Interviewer: The target is a DUF3297 family protein from Comamonadaceae, possibly one domain of it: MNETTPFPPLPDHLSIDQRSPFHVAAVFEHDVGIRLNDKERLDVAEYCISEGWVKVPAGKTLDRKGNPLLIKLKGKVEAFYL

The starting binder is an antibody Fv, numbered sequentially along each chain: VH: DVQLQESGPSLVKPSQTLSLTCSVTGDSISSNSWSWIRKFPGNRLEYMGYVDDDGDTFYNPSLKSRISITRDTSKNQYYLDLNSVTTEDTATYYCANLAGDYWGQGTLVTVSA VL: DIVLTQSPATLSVTPGNSVSLSCRASQSIFFLLHWYQQKSHESPRLLIKYLTWTESGIPSRFRGRGRGTRFRLSINSVETEDFGMYFCQQAYTPPVTFGGGTKLEIK

A model of the two together, with the target as the first chain:
């Protein structure tokens, strides 16, 4: 019944993959935005702020299960709640 | 230029098993994951399940006790078996790859006494 | 199961006007949403995968937007060939589920 569950701190390393050790379910109770080099991206599957990268789908390349292969894009990473 | 074609009966009686074949050309069946989707009257789509490139299956829980998806790599075909059908299983059945890039043309299966 | 709710059920539009179709998810699916078009007597056609990836051969007037639980498909300057059913599909959590569809029809 707590209407305002405090927003957990956004971790340095976060993944949308439920099987990842970097998945934090409490964070995903909220909408999270990601900027790379001051430009928002909508397709970020994983980020690490201290190492300065995001993982996004690699264009048209797919694995044999039909999931996109991910690539790292390096830069200044910011994460924020919406 | 991958092509998928459904084949099988257009009429099945209640309580029988609905059996469909998807024939794949232009790609090896073992190089992709392959699914069955059906469209009910009234335009509702249901993802039934798939077989992955390792031969492992995943089924929609709503169908798990009745559905089987298998493949035959030597014939480059995969199959749907749906047991114990009722009139509520009347639908157009599609085969498709898991990514959704390639679809068969669909085959209407009517379940009627 | 993740429920996808599409609205409106039917959208009437005069060719040349722009429209936006809504898809809402019962829980976050992040960017793992696809859009399909299905015209009468045809198989579904993948338009957009992973929220914003327009498939080869799809006109640029089709654009996907959204995040989390709220998604839209925009069609700028609707053409007569665009009429038909539109479905969203989530690919984040099994089982794969579809929205109930929006029928785009001529006004």
């Amino acid at each position: 019944m707590n209407e305002t569950t405090p927003f957990p701190p956004l971790p340095d390393h976060l993944s949308i993959d439920q099987r990842s050790p970097f998945h934090v379910a409490a964070v995903f109770e909220h909408d999270v935005g990601i900027r790379l080099n001051d430009k928002e991206r909508l397709d970020v599957a994983e980020y690490c702020i201290s190492e300065g990268w995001v993982k996004v789908p690699a264009g048209k390349t797919l694995d044999r299960k039909g999931n996109p292969l991910l690539i790292k894009l390096k830069g200044k990473v910011e994460a924020f709640y919406l | 230029d991958v092509q998928l074609q459904e084949s099988g009966p257009s009429l099945v009686k209640p309580s029988q098993t609905l059996s469909l074949t998807c024939s794949v050309t232009g790609d090896s069946i073992s190089s992709n994951s392959w699914s069955w989707i059906r469209k009910f009257p009234g335009n509702r789509l249901e993802y039934m399940g798939y077989v992955d490139d390792d031969g492992d299956t995943f089924y929609n829980p709503s169908l798990k006790s009745r559905i089987s998806i298998t493949r035959d790599t030597s014939k480059n075909q995969y199959y749907l078996d749906l047991n114990s059908v009722t009139t509520e299983d009347t639908a157009t059945y599609y085969c498709a790859n898991l990514a959704g890039d390639y679809w068969g043309q669909g085959t209407l299966v009517t379940v009627s006494a | 199961d993740i429920v996808l709710t599409q609205s409106p059920a039917t959208l009437s539009v005069t060719p040349g006007n722009s429209v936006s179709l809504s898809c809402r998810a019962s829980q976050s699916i992040f960017f793992l949403l696809h859009w399909y078009q299905q015209k009468s007597h045809e198989s579904p056609r993948l338009l957009i995968k992973y929220l914003t990836w327009t498939e080869s051969g799809i006109p640029s007037r089709f654009r996907g937007r959204g995040r989390g639980t709220r998604f839209r498909l925009s069609i700028n300057s609707v053409e007569t060939e665009d009429f038909g059913m539109y479905f969203c599909q989530q690919a984040y959590t099994p089982p794969v589920t579809f929205g109930g569809g929006t029928k785009l029809e001529i006004k």

Where does it sit?

Designer: Mostly on target loops, with the light chain making most contacts. Light Phe30 and Phe31 cover a patch including target Ile16, Phe28, Ala45 and Pro57, and light Tyr92 reaches target Ile16 and Gln18. Light CDR-L2 and heavy Asp53 meet the target loop running from Gly59 to Pro68. These structures and all effects on binding are computed from a model of the interface, and none is measured.

Interviewer: What happens with light Tyr92→His, in CDR-L3?

Designer: It is predicted to be deleterious. Tyrosine hydrogen-bonds to the backbone of target Ile16 and to Gln18, and also rests against Gln18. The histidine candidate has no reliable pose, perhaps because its smaller, more polar ring fills the site poorly. The start remains the parent sequence, the one that changes are made on and compared with.

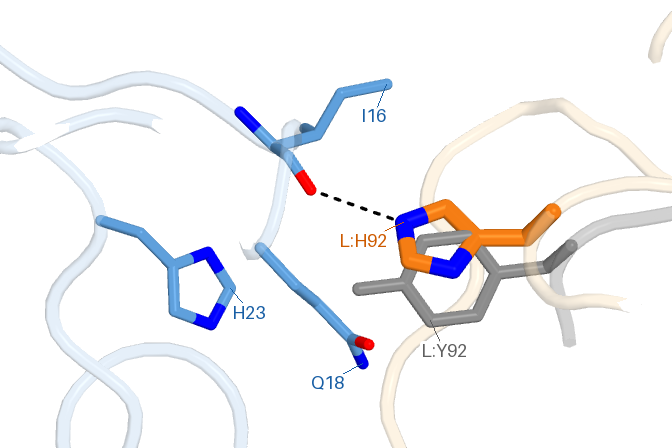
Light Tyr92→His near target Ile16, Gln18 and His23, with the old side chain gray, the new one orange and target residues blue. The close-ups each come from a single predicted structure, whose polar contacts are dashed; the text counts only contacts that most of the models share.

Interviewer: And heavy Asn32→Gly, in CDR-H1?

Designer: Predicted binding is essentially unchanged. Neither residue keeps a steady contact with the target, so removing the side chain seems to cost little. The parent keeps asparagine.

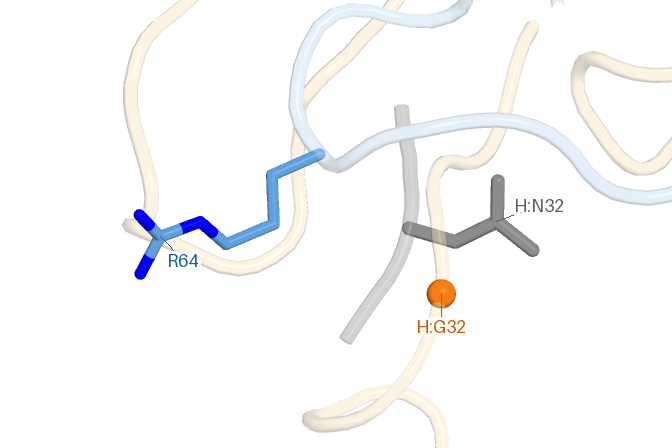
Heavy Asn32→Gly, with target Arg64.

Interviewer: What about heavy Asp53→Tyr + light Thr93→Asn?

Designer: The pair is computed to be favorable and enters the parent sequence. In CDR-H2, tyrosine lies against target Arg64, as aspartate did. In CDR-L3, asparagine only grazes target Gln18, like threonine. An aromatic ring offers arginine a broader surface, but the contacts don't show which change helps.

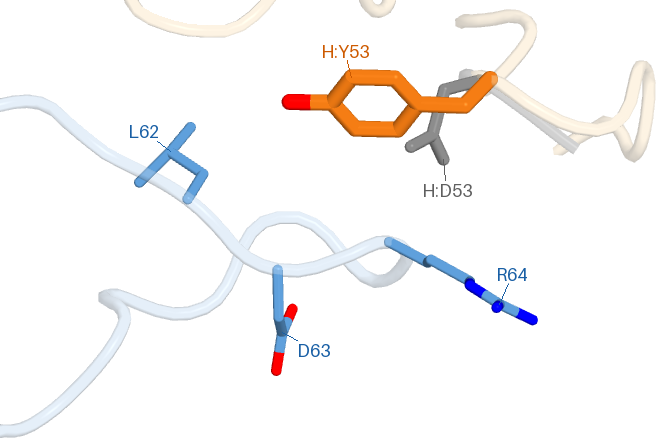
Heavy Asp53→Tyr by target Leu62, Asp63 and Arg64, with the old binder laid onto the new pose.

Interviewer: How does light Tyr92→Phe + light Val96→Trp fare?

Designer: It brings a predicted gain, and both CDR-L3 changes are carried forward. Without the hydroxyl, light 92 gives up its hydrogen bond to the target Ile16 backbone and nestles against Ile16, His23 and Phe28. Light 96 has no steady target contact before or after.

The pose shifts too. Light Ser28 now lies against target Phe28, with a hydrogen bond between their backbones, and heavy Tyr53 reaches target Lys65. Heavy Tyr50 loses a hydrogen bond to the target Lys65 backbone, heavy Asp54 its salt bridge with target Arg64, and heavy Leu98 its contact with target Leu62. This candidate alone cannot divide the credit between the changes.

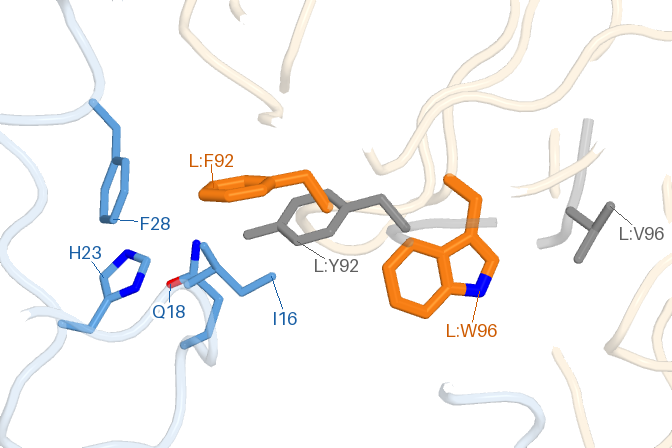
Light Tyr92→Phe + light Val96→Trp, with target Ile16, Gln18, His23 and Phe28.

Interviewer: What does light Trp53→Glu + light Phe92→Tyr do?

Designer: It scores below the parent and is dropped. The CDR-L2 tryptophan spreads over target Pro57, Lys60, Leu62 and Pro68, whereas glutamate just brushes Gly59. Tyrosine returns to the target Ile16 backbone and Gln18. The pose moves, restoring the salt bridge from heavy Asp54 to target Arg64 but losing the new contacts of light Ser28 and heavy Tyr53. Either change could be responsible.

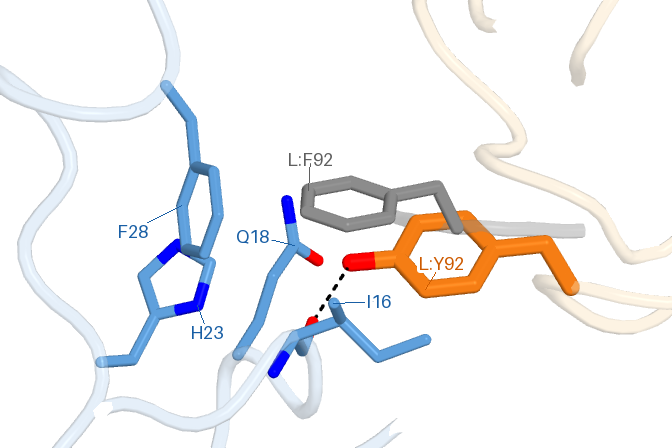
Light Phe92→Tyr, with target Ile16, Gln18, His23 and Phe28.

Interviewer: And light Trp53→Phe + light Asn93→Ser?

Designer: Predicted binding is sharply reduced, so neither stays. In the parent, light Asn93 now touches and hydrogen-bonds to target Gln18, while light Trp53 covers its loop patch. Both replacements are smaller and may fall short, but without a trustworthy pose I can't separate their effects.

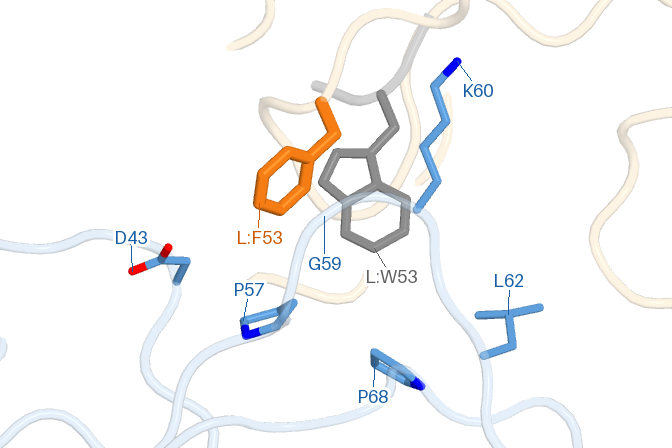
Light Trp53→Phe, with target Asp43, Pro57, Gly59, Lys60, Leu62 and Pro68.

Interviewer: What about light Phe92→Tyr by itself?

Designer: That is a large predicted loss, and phenylalanine stays. Tyrosine again trades target His23 and Phe28 for Gln18 and the Ile16 backbone bond. The pose shifts, and light Ser28 leaves target Phe28. New salt bridges from heavy Asp54 and Asp56 to target Arg64 and Lys65 don't compensate.

Light Trp96 is still present, so this isolates the hydroxyl, which seems to steer the ring away from a better, largely nonpolar seat. Oddly, the loss is milder when light Glu53 accompanies it, and the contacts don't explain that.

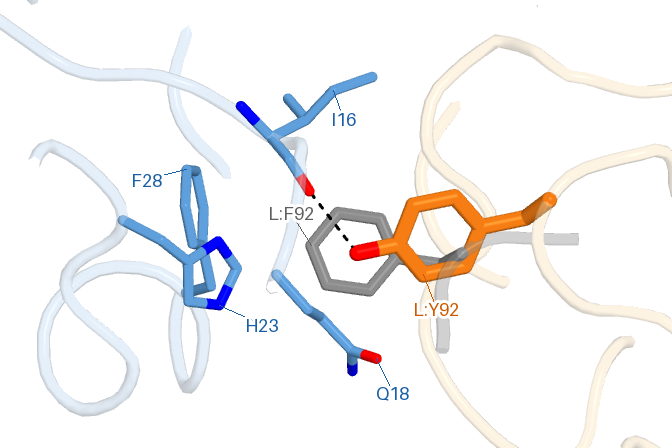
Light Phe92→Tyr alone, near target Ile16, Gln18, His23 and Phe28.

Interviewer: How about heavy Ser33→Phe + light Asn93→Phe?

Designer: Together they are computed to be strongly unfavorable and are left behind. The CDR-H1 serine only skims target Arg64, and the asparagine bonds to target Gln18. No dependable pose emerges. A bulky ring might crowd either spot, and phenylalanine cannot replace asparagine's side-chain hydrogen bonding.

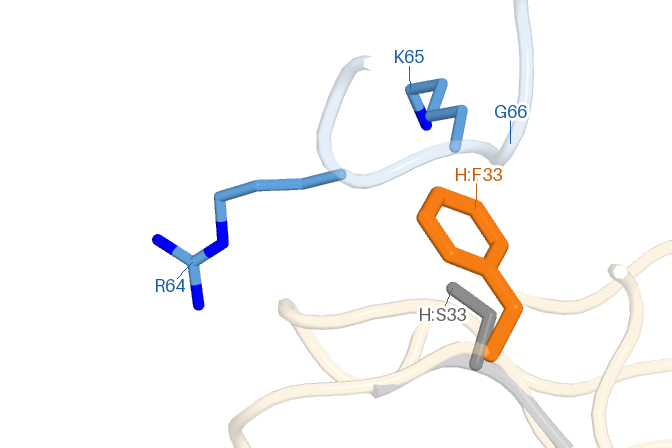
Heavy Ser33→Phe by target Arg64, Lys65 and Gly66, with the variant laid onto the earlier design's pose.

Interviewer: And light Phe92→Leu?

Designer: It scores far below the parent, which stands. Leucine is hydrophobic too, yet it yields no convincing pose. Taken with histidine and tyrosine, this suggests that the site formed by target Ile16, His23 and Phe28 prefers a flat, wholly nonpolar ring.

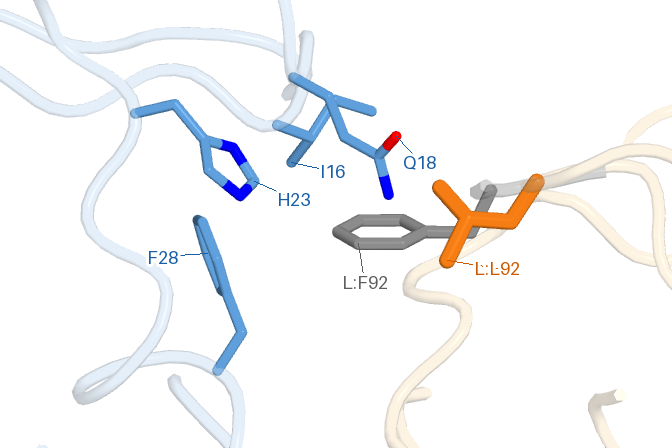
Light Phe92→Leu, with target Ile16, Gln18, His23 and Phe28.

Interviewer: What happens with light Phe31→Leu, in CDR-L1?

Designer: The change is predicted to be highly deleterious and isn't kept. Phenylalanine lies across target Asp43, Ala45 and Pro57, while leucine leaves the pose uncertain. Small residues such as alanine and proline probably make a shallow surface that a broad ring covers better than a branched chain.

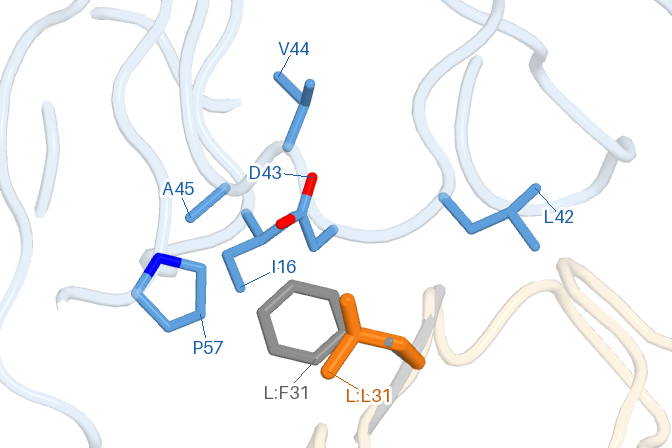
Light Phe31→Leu, with target Ile16, Leu42, Asp43, Val44, Ala45 and Pro57.

Interviewer: And light Trp53→Gly?

Designer: Predicted binding falls steeply, so tryptophan remains. Glycine has no side chain to lay over target Pro57, Lys60, Leu62 and Pro68, and the candidate has no reliable pose. As a lone change, it supports a real role for the indole, though added backbone flexibility may also contribute.

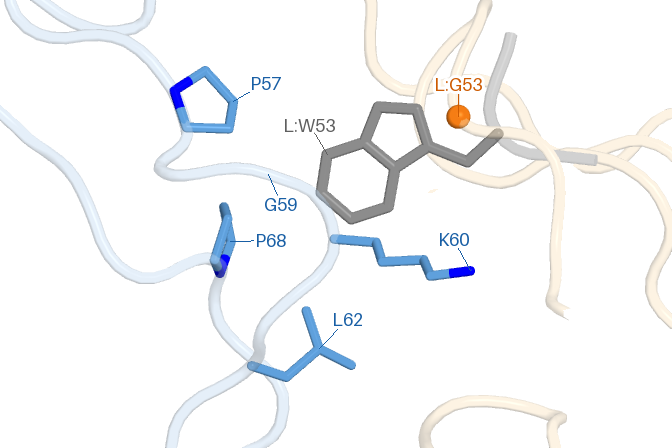
Light Trp53→Gly, with target Pro57, Gly59, Lys60, Leu62 and Pro68.

Interviewer: What about light Pro94→Lys, in CDR-L3?

Designer: It is predicted to be beneficial and joins the parent sequence. Proline has no steady target contact, whereas lysine hydrogen-bonds to target Gln18 through its own backbone. Replacing proline frees an amide NH and relaxes the loop, which may matter more than the positive charge.

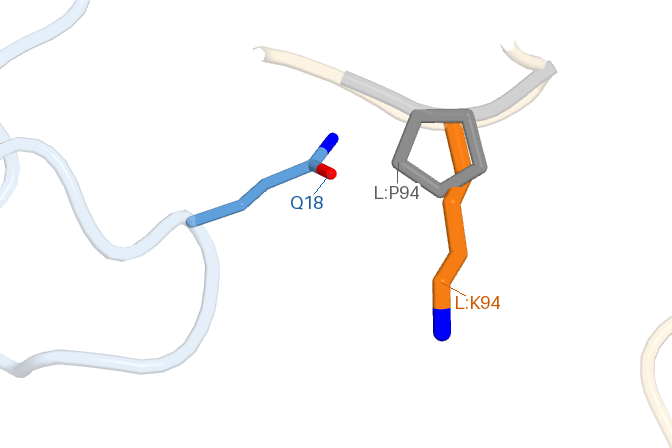
Light Pro94→Lys, with target Gln18.

Interviewer: How does light Leu32→Phe fare, in CDR-L1?

Designer: It is a heavy predicted loss, and leucine is retained. Both residues touch target Ile16, but other contacts change. Light Leu51 gains target Leu42, while light Ser28 loses its backbone bond to target Phe28, light Phe30 loses target Val32, and heavy Tyr53 loses target Lys65. The extra bulk seems to disturb the surrounding fit.

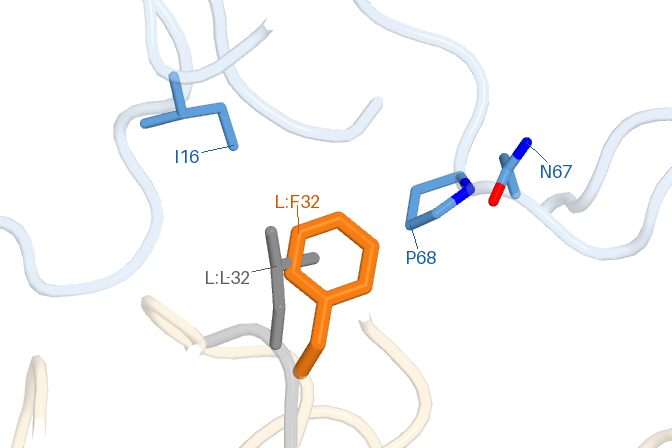
Light Leu32→Phe, with target Ile16, Asn67 and Pro68.

Interviewer: And heavy Tyr53→Gln + light Phe31→Met?

Designer: This candidate scores well below the parent and is set aside. It removes one ring from target Arg64 and Lys65 and another from target Ile16, Asp43, Ala45 and Pro57, and no credible pose results. Flexible chains may replace flat surfaces poorly. The leucine result makes light 31 a suspect, but neither change is isolated here.

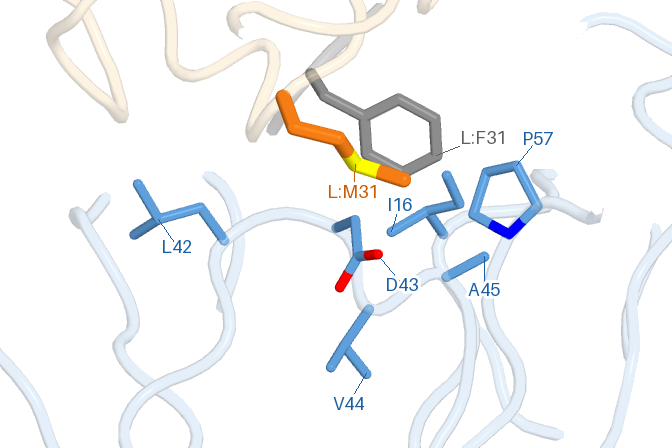
Light Phe31→Met, with target Ile16, Leu42, Asp43, Val44, Ala45 and Pro57.

Interviewer: What does light Tyr50→Arg do, in CDR-L2?

Designer: It is computed to be very unfavorable, so tyrosine stays. That residue rests on target Leu62 and Pro68 and hydrogen-bonds to the Gly66 backbone. With arginine the model cannot place the binder with confidence. Losing the ring probably hurts, as may bringing positive charge to a target loop already carrying Lys60, Arg64 and Lys65.

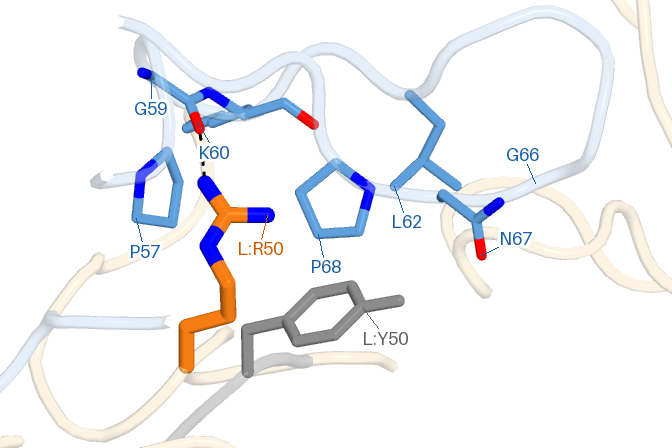
Light Tyr50→Arg, with target Pro57, Gly59, Lys60, Leu62, Gly66, Asn67 and Pro68.

Interviewer: And heavy Leu98→Ile, in CDR-H3?

Designer: Predicted binding is improved, and the parent sequence takes isoleucine. Leucine hardly reaches target Lys65 and Gly66, while isoleucine sits against Lys65. Light Phe31 also picks up target Leu42 and Val44. The two side chains are the same size, so branching nearer the backbone presumably gives the better fit.

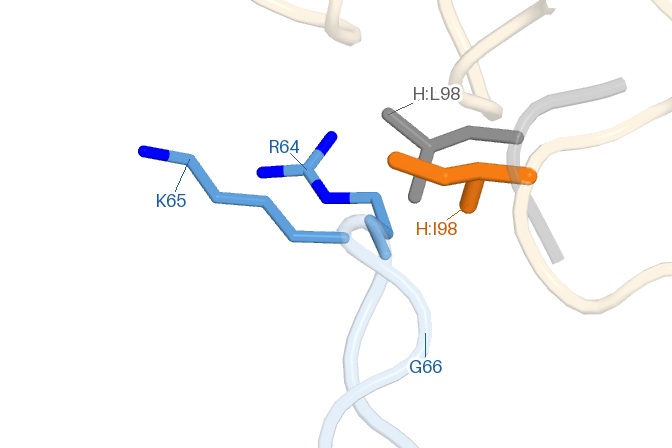
Heavy Leu98→Ile, with target Arg64, Lys65 and Gly66.

Interviewer: What about heavy Asp56→Glu, in CDR-H2?

Designer: It is predicted to be neutral, and aspartate stays. Neither acid holds a steady target contact. Light Phe31 loses target Leu42 and Val44, and light Asn93 its hydrogen bond to target Gln18, which cautions against giving those contacts much weight individually.

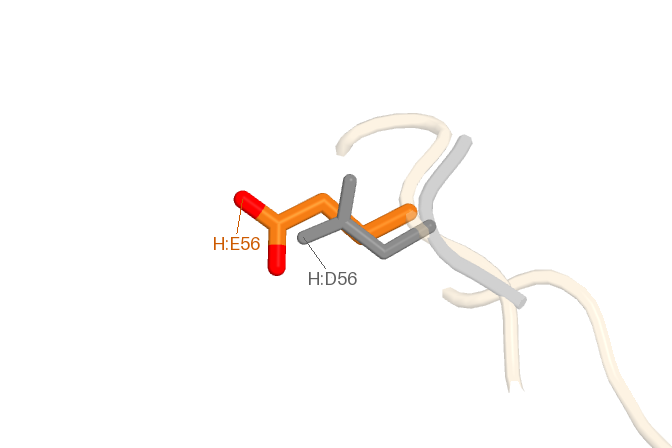
Heavy Asp56→Glu, with no target residue close enough to be drawn.

Interviewer: Which design comes out best overall?

Designer: The one combining heavy Asp53→Tyr + Leu98→Ile with light Tyr92→Phe + Thr93→Asn + Pro94→Lys + Val96→Trp. Its predicted binding is far above the start's, and its interface is modelled with confidence: VH: DVQLQESGPSLVKPSQTLSLTCSVTGDSISSNSWSWIRKFPGNRLEYMGYVDYDGDTFYNPSLKSRISITRDTSKNQYYLDLNSVTTEDTATYYCANIAGDYWGQGTLVTVSA VL: DIVLTQSPATLSVTPGNSVSLSCRASQSIFFLLHWYQQKSHESPRLLIKYLTWTESGIPSRFRGRGRGTRFRLSINSVETEDFGMYFCQQAFNKPWTFGGGTKLEIK

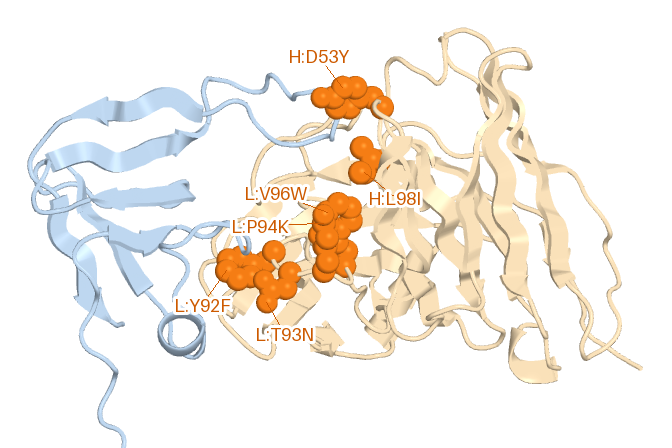
The whole final complex, with the target pale blue, the binder pale orange and side chains that differ from the start as orange spheres.

Interviewer: So what does this target want from a binder?

Designer: The predictions favor light-chain aromatics on its nonpolar patches: Phe92 against target Ile16, His23 and Phe28, Phe31 over target Ala45 and Pro57, and Tyr50 and Trp53 on target Leu62 and Pro68. Light 32 suits the smaller leucine, and light 94 does better with lysine than proline, apparently through a backbone bond to target Gln18. Heavy 98 prefers isoleucine against target Lys65.

Other modelled contacts are not tested individually: light Phe30 on target Ile16 and Phe28, light Asn93 on target Gln18, heavy Tyr53 on target Arg64 and Lys65, and salt bridges from heavy Asp52 to target Lys65 and light Arg67 to target Glu40.

The predictions argue against stripping the key light-chain rings, adding a hydroxyl at light 92, enlarging light 32 or putting arginine at light 50. They also disfavor gaining salt bridges at the expense of the snug fit around target Phe28.